The target is a TPR repeat-containing protein from Methanobrevibacter.

Target sequence: MQFDELMEKGDQARKDRNYEEALDWYQKALKEDKRRSEAWNMKASTLGLLGRPDEAIEAFDKSLELDFNNEQTWFLKGMTLFAVDRFNEADSCFDKAVNSDPHNPVYWKYKGMVLSQLGHNHDALECLDNALELNPDDEAILVFRHTVVEAIEKEDN

Starting minibinder sequence: MSPEDLAEALLEWVRFFDAREEERERAARRSGDPRPDRRRRRRIRRLTRLALLQDLREALREARRRR

Predicted starting complex, target first:
Amino acid sequence: MQFDELMEKGDQARKDRNYEEALDWYQKALKEDKRRSEAWNMKASTLGLLGRPDEAIEAFDKSLELDFNNEQTWFLKGMTLFAVDRFNEADSCFDKAVNSDPHNPVYWKYKGMVLSQLGHNHDALECLDNALELNPDDEAILVFRHTVVEAIEKEDN
Amino acid sequence: MSPEDLAEALLEWVRFFDAREEERERAARRSGDPRPDRRRRRRIRRLTRLALLQDLREALREARRRR
């Protein structure tokens, strides 16, 4: 079975929420062609949904070996790390995402949020303000920014 | 990334965050959460989830526009 057919079967299984089956199809696709970064990304995302985040991170790393400047892959790895409370590593991934695409307000938004988890409130505020400059009406950022400003005011007192 | 792909990824992340939050709640009932800033950390997680839901809604709107 050709790589594209295997990927399509994996994609259909994911849409059906059959994540174990999807993982099996993506692993078969990688046996046919392990140099396709998109297959590593789909494997990684599926592993995250299966509650296997360490394996997901390894698969994202394989994808990044093949396509180092993929800002979306850096973002997805950062989100996985964020979800498992590996905040310093998540911040590093979000750095790579914003450096590769500094005009995407979503990357700045989540970088600011992880910096807030780390207690780096002035840096978080800068990131949230960068996100607002790119998307001024983002209500979630406005609400979150308020909590960061409150935290800064408590530190200063 | 297409709007449809982004929407699917964001939905999956919301589900992942919810599953992690359930696990944190179970662990806290068993032994408590000893970290001194647990209320702040929970608030940040809740606000992060709300941001994900907003981004999901926007991705779905964009996907419908492009049809």
């Amino acid at each position: 079975m050709q790589f594209d057919e295997l990927m399509e079967k994996g994609d259909q299984a994911r849409k059906d929420r059959n994540y174990e089956e999807a993982l099996d199809w993506y692993q078969k696709a990688l046996k046919e062609d392990k140099r396709r970064s998109e297959a590593w990304n789909m494997k990684a995302s599926t592993l995250g949904l299966l509650g296997r985040p360490d394996e997901a991170i390894e698969a994202f790393d394989k994808s990044l070996e093949l396509d180092f400047n993929n800002e979306q892959t850096w973002f997805l790895k950062g989100m996985t790390l964020f979800a498992v409370d590996r905040f310093n590593e998540a911040d590093s991934c979000f750095d790579k995402a914003v450096n590769s695409d500094p005009h995407n307000p979503v990357y700045w938004k989540y970088k600011g949020m992880v910096l807030s988890q780390l207690g780096h409130n002035h840096d978080a505020l800068e990131c949230l303000d960068n996100a607002l400059e790119l998307n001024p009406d983002d209500e979630a950022i406005l609400v979150f920014r308020h909590t960061v400003v409150e935290a800064i005011e408590k530190e200063d007192n | 990334m297409s709007p449809e792909d982004l929407a699917e990824a964001l939905l999956e992340w919301v589900r992942f965050f919810d599953a992690r939050e359930e696990e944190r709640e179970r662990a806290a009932r068993r032994s408590g959460d000893p970290r001194p800033d647990r209320r702040r950390r929970r608030r940040i997680r809740r606000l992060t989830r709300l941001a994900l839901l907003q981004d999901l809604r926007e991705a779905l709107r964009e996907a419908r526009r492009r049809r």

All structures and outcomes described here are computed by a structure prediction model rather than measured, and may not carry over to real binding.

The first mutant carries I44G in the binder's second helix, where I44 packs against target S116, Q117 and F144. The modeled complex suggests much looser binding than for the starting design, which remains the baseline. No reliable pose emerges. Glycine probably both empties a hydrophobic contact and destabilizes the helix.

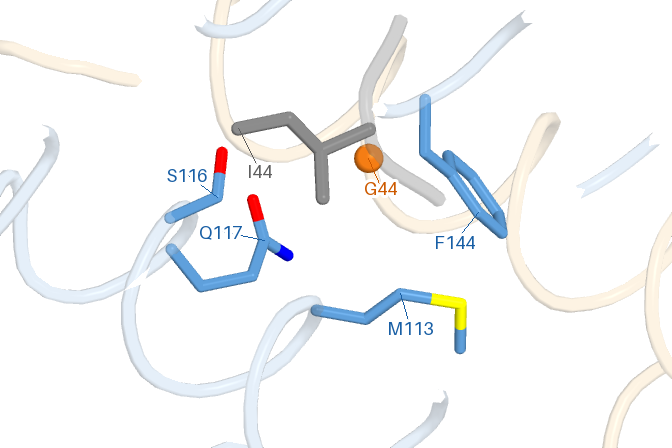
I44G beside target M113, S116, Q117 and F144, with the old side chain in gray, the new in orange and target residues in blue. Each close-up shows one of several predicted models, with close polar atoms joined by dashes; a bond that most other predictions lack is treated as absent in the text.

R20V, in the first helix, replaces an arginine that forms a salt bridge with target D85 and a hydrogen bond to the backbone of target A83. The predicted interface is far less stable, and the baseline stands. The binder cannot be placed with confidence. Valine, nonpolar and β-branched, may suit neither the helix nor this polar edge of the site.

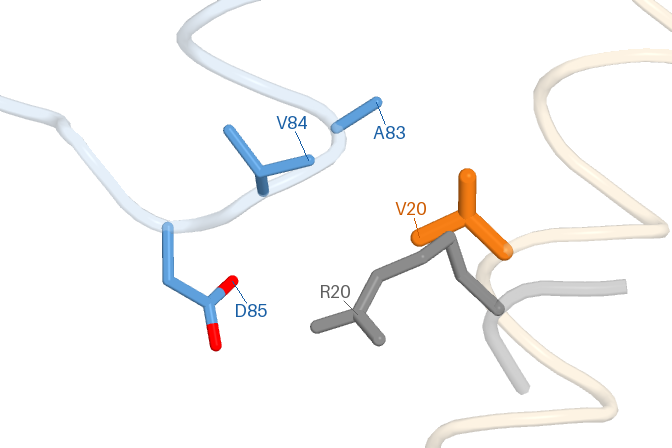
R20V near target A83, V84 and D85.

The next mutant combines R35Y, A51L and L52Y. Binder R35 has no steady contact, A51 rests on target Y110 and M113, and L52 on target M79 and Y110. The computed effect on binding is strongly unfavorable, so none is kept. No dependable pose results. Larger side chains may crowd the surface around target Y110, although the three effects cannot be separated.

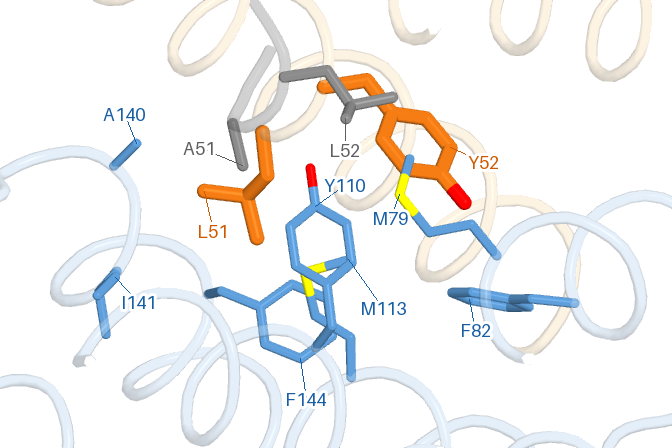
A51L and L52Y among target M79, F82, Y110, M113 and F144.

D33E lengthens a binder loop residue that makes no lasting contact with the target. Predicted affinity improves, and this mutant becomes the baseline. E33 also stays clear of the target, but binder W13 shifts from target L76 toward F82 and A83, M1 gains target F75, and R40 and I44 lose target S116. These distant changes offer no clear explanation for the gain.

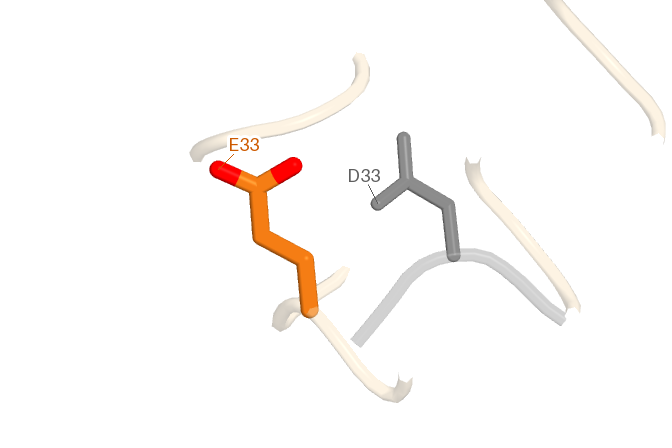
D33E, with the old binder laid onto the new pose and no target residue close enough to draw.

E8R and W13R are made together. Binder E8 forms a salt bridge with target R14, while W13 lies on target M79, F82 and A83. The pair weakens the modeled interaction and is dropped. R8 now faces the like charge of target R14, R13 only grazes its surroundings, and binder R20 loses its salt bridge to target D85. Repulsion and poorer packing could both contribute.

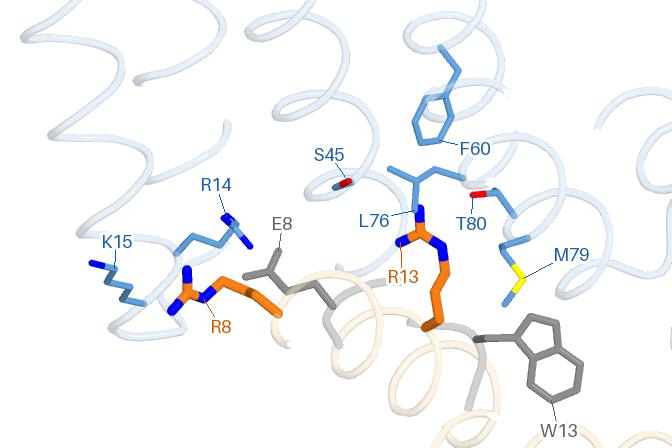
W13R and E8R near target R14, L76, M79 and T80.

D55T replaces an aspartate that pairs with target K109 and both packs against and hydrogen bonds to target Y110, though it lies near the like-charged target D138. With D55T, the binder is predicted to bind less tightly, and the baseline is unchanged. Of those contacts, T55 retains only a hydrogen bond to K109. The carboxylate's interactions apparently outweigh any repulsion from D138.

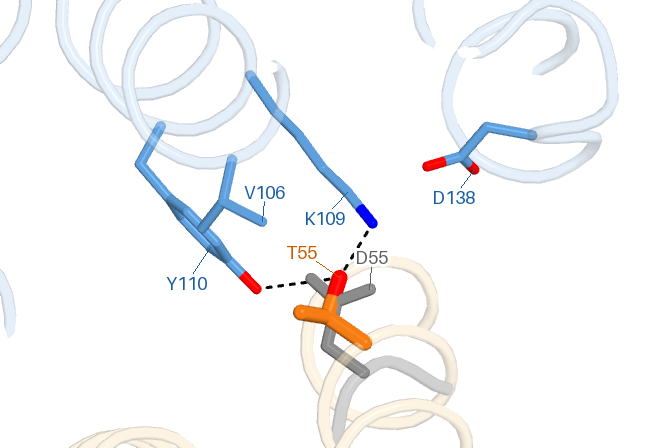
D55T beside target K109, Y110 and D138.

E12D, R24G and A51M form the next mutant. Binder E12 touches target G48, R24 bonds to target D85 and the A83 backbone, and A51 sits against target M113. The model suggests much looser binding, and the set is discarded. No trustworthy pose is found. Lost arginine contacts, a glycine within a helix and added bulk at position 51 are all possible causes.

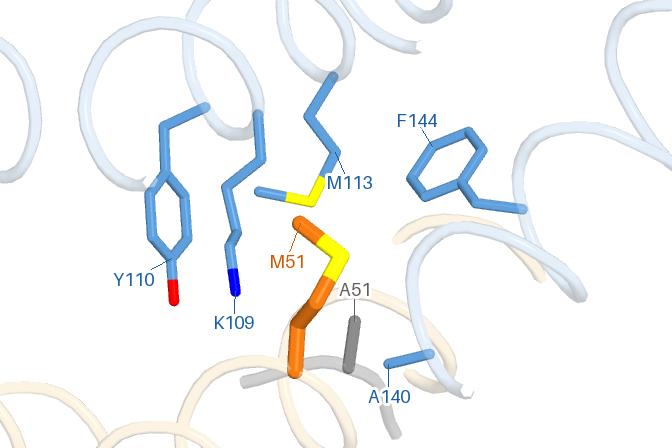
A51M near target Y110, M113, A140 and F144.

Another mutant brings together M1G, D5S and F16H. Binder M1 packs on target Q72, F75 and L76, D5 brushes target L76, and F16 covers target G51, P53 and A83. The modeled interface is less stable, so the baseline holds. G1 keeps only a backbone hydrogen bond to Q72, S5 skims that residue, and H16 no longer reaches P53. Reduced hydrophobic contact at positions 1 and 16 is a likely cause.

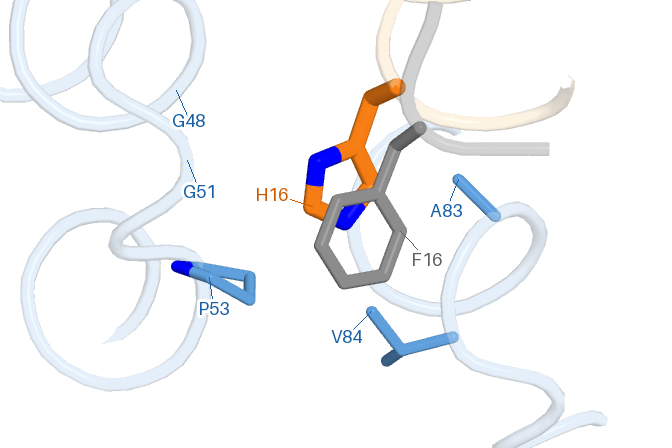
F16H near target G51, P53 and A83.

R43Q and I44F alter neighbors in the second helix, where R43 forms a salt bridge with target E150 and I44 contacts target Q117 and F144. The computed effect on binding is about neutral, and neither is adopted. Q43 rests on target T147, while F44 spreads over target S116, F144, T147 and V148. Broader packing may offset the lost salt bridge, or both changes may matter little.

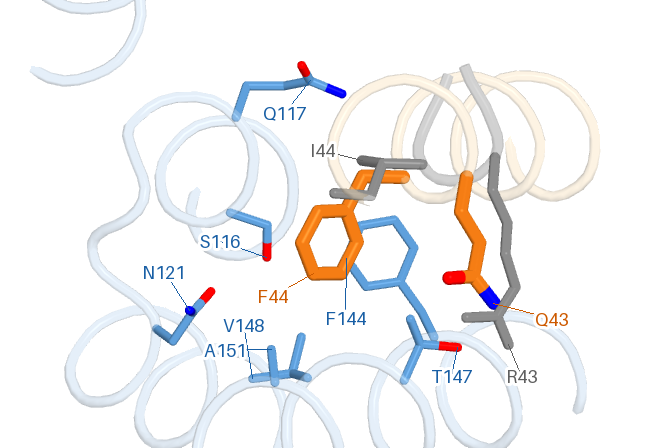
I44F and R43Q near target S116, F144, T147 and V148.

R20N returns to the binder arginine that, in the baseline, lies on target V84 and pairs with D85. Predicted affinity is essentially unchanged, and R20 is retained. N20 makes only glancing contact with target A83 and V84. The salt bridge thus seems dispensable, and the earlier valine result more likely reflects its branching or lack of polarity.

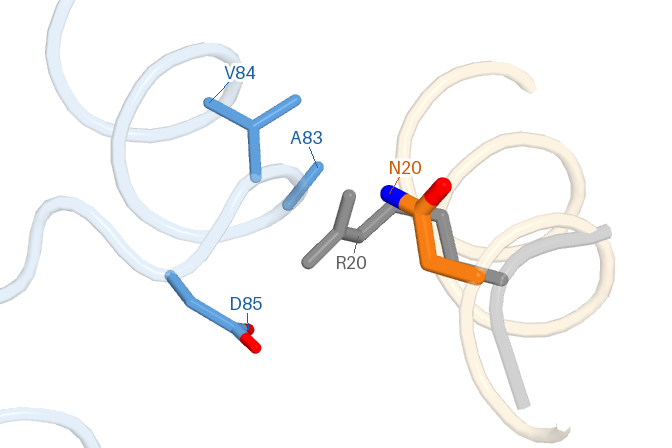
R20N near target A83, V84 and D85.

W13F places a smaller ring where the binder's tryptophan meets target M79, F82 and A83. It strengthens the predicted interaction and enters the baseline. F13 keeps all three contacts, while binder M1 and Q54 gain hydrogen bonds to target Q72 and the A140 backbone, respectively, and I44 loses target F144. A smaller side chain may let the helix settle more comfortably.

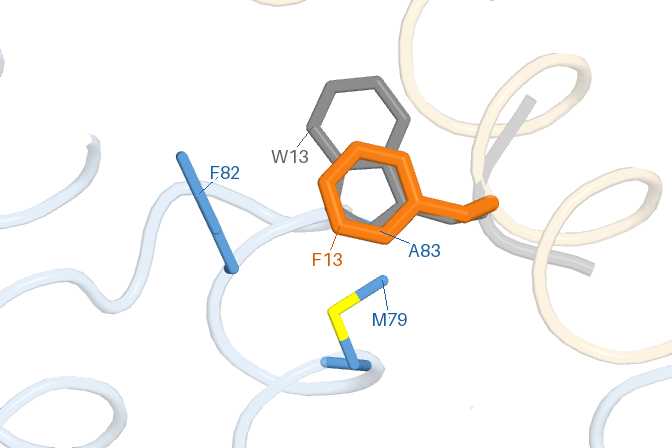
W13F beside target M79, F82 and A83.

A51L is now made alone, enlarging the binder alanine that sits against target M113. In the model, the binder holds the target far less tightly, so A51 stays. L51 contacts target A140 and F144 instead, binder Q54 loses its bond to the A140 backbone, and D55 stops packing on target Y110. The site seems too tight for leucine, which may also explain both earlier mutants with larger residues here.

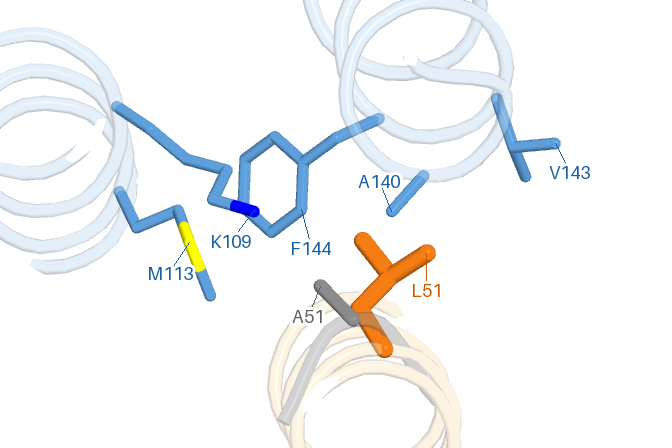
A51L among target M113, A140 and F144.

L6A shortens a first-helix leucine that only brushes target F75. The modeled complex points to looser binding, and the baseline is kept. A6 has no steady contact, and binder M1 loses its hydrogen bond to target Q72, although I44 regains target F144. The contacts explain little, but L6 may help position the binder's N-terminus.

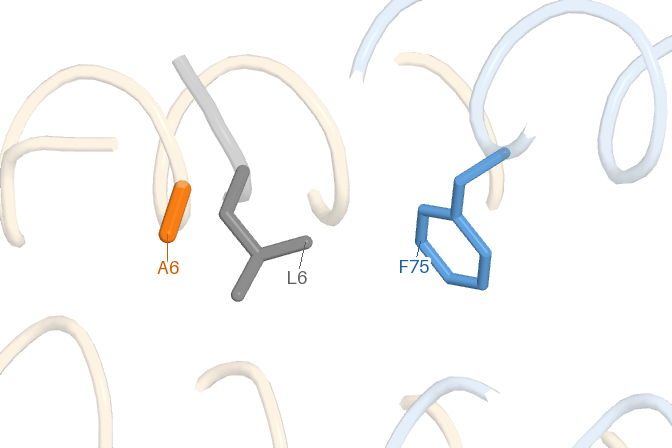
L6A near target F75.

E12A, F13D and R40Y are introduced together. Binder E12 lies on target G48 and L49, F13 on target M79, F82 and A83, and R40 has no steady partner. The predicted interface is more stable, and all three join the baseline. A12 keeps both contacts, D13 keeps M79 and A83, and Y40 adds packing on target T147 and A151. Binder L10 and I44 also gain target M79 and F144, respectively. The tyrosine may help by extending the interface, but no substitution can be credited alone. Position 13 evidently need not be aromatic.

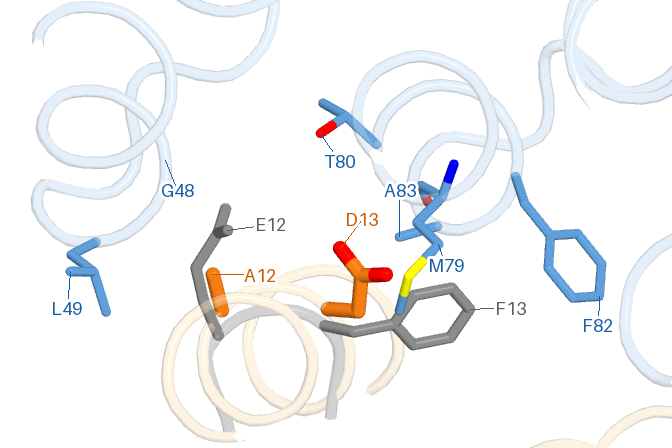
F13D and E12A near target G48, L49, M79 and A83.

D55N removes the charge, while nearly keeping the shape, of the binder aspartate that engages target K109 and Y110. The computed effect on binding is strongly unfavorable, and D55 remains. Like threonine, asparagine hydrogen bonds to K109 but loses the salt bridge and the Y110 contacts. Two neutral replacements behaving this way suggest that the negative charge itself matters.

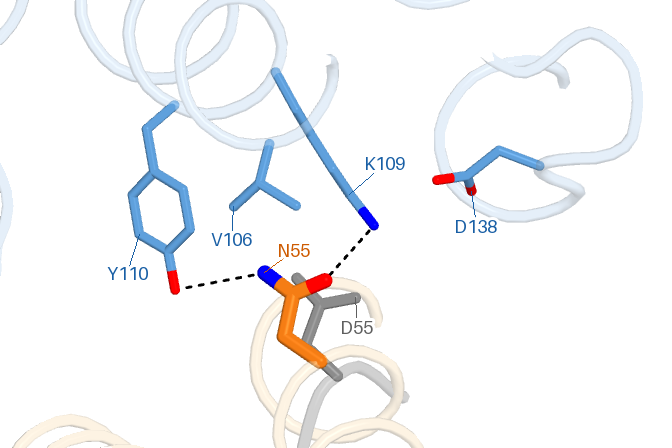
D55N beside target K109, Y110 and D138.

R20D is paired with L47F. Binder R20 contacts target V84 and D85, and L47 packs on target F144 and T147. Predicted affinity falls sharply, and neither is carried forward. D20 has no steady contact, F47 additionally reaches target V143, and contacts along the first helix rearrange. The aspartate may be repelled by target D85, or the ring may be too bulky, but the pair does not distinguish these possibilities.

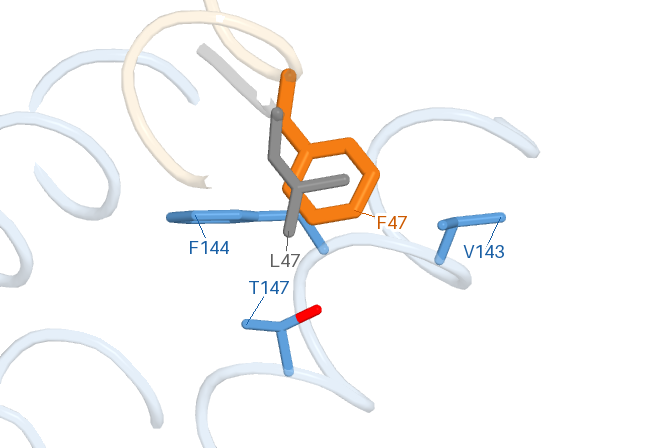
L47F beside target V143, F144 and T147.

I44L and L52M exchange hydrophobic residues in the second helix, where I44 touches target Q117 and F144 and L52 touches target Y110. Together they strengthen the modeled interaction and become part of the baseline. L44 adds target S116, while M52 reaches target M79 and forms a backbone hydrogen bond to Y110. Binder L47 also gains target V143, although L10 loses M79 and T48 loses a hydrogen bond to Q117. Side chains of similar size but different shape probably fit the surface better, with their separate contributions unresolved.

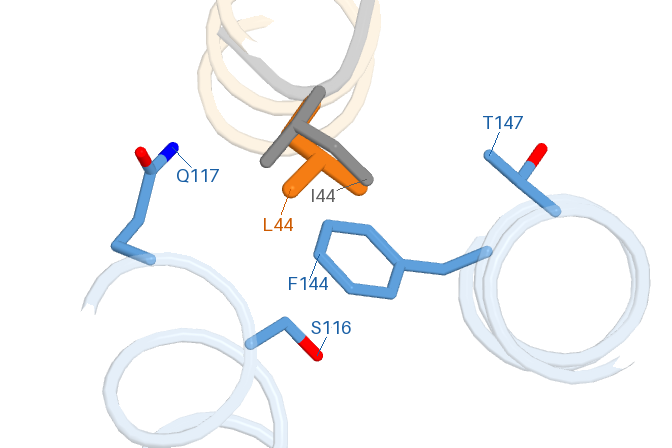
I44L among target S116, Q117, F144 and T147.

This mutant is the best design overall, predicted to bind far better than the start, with a confidently modeled interface. It carries E12A, W13D (by way of phenylalanine), D33E, R40Y, I44L and L52M.

Final sequence: MSPEDLAEALLADVRFFDAREEERERAARRSGEPRPDRRYRRRLRRLTRLAMLQDLREALREARRRR

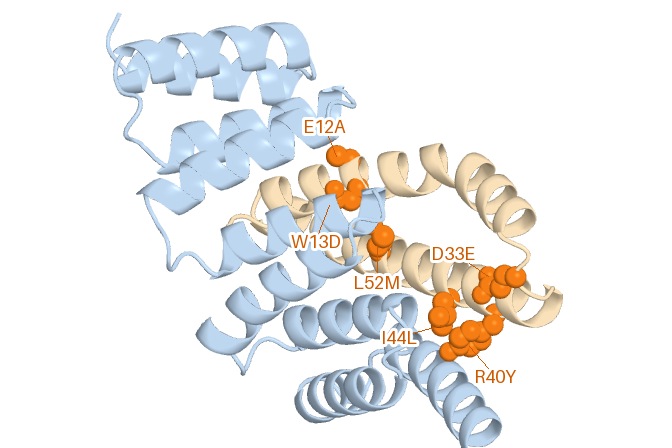
The final complex, with the target in pale blue, the binder in pale orange and side chains that differ from the start as orange spheres.

The predictions favor a binder whose second helix lays hydrophobic side chains along the target: leucine at 44 and 47 around target F144, methionine at 52 against target M79 and Y110, and possibly tyrosine at 40 over target T147 and A151. The clearest preferences are for a small residue at 51, against target M113, and an aspartate at 55, facing target K109 and Y110. In the first helix, they favor retaining L6 and, on less direct evidence, M1, F16 over target G51, P53 and A83, an acidic residue at 8 opposite target R14, and R24 beside target D85. Position 13 accommodates phenylalanine or, in the final context, aspartate, while position 20 accepts arginine or asparagine. The loop favors glutamate at 33 for reasons that remain unclear.

The predictions argue against glycine at 44, valine at 20, bulk at 51 and a neutral residue at 55. More tentatively, because these were tested only in combination, they also disfavor arginine at 13, phenylalanine at 47 and like charges placed opposite target R14 or D85.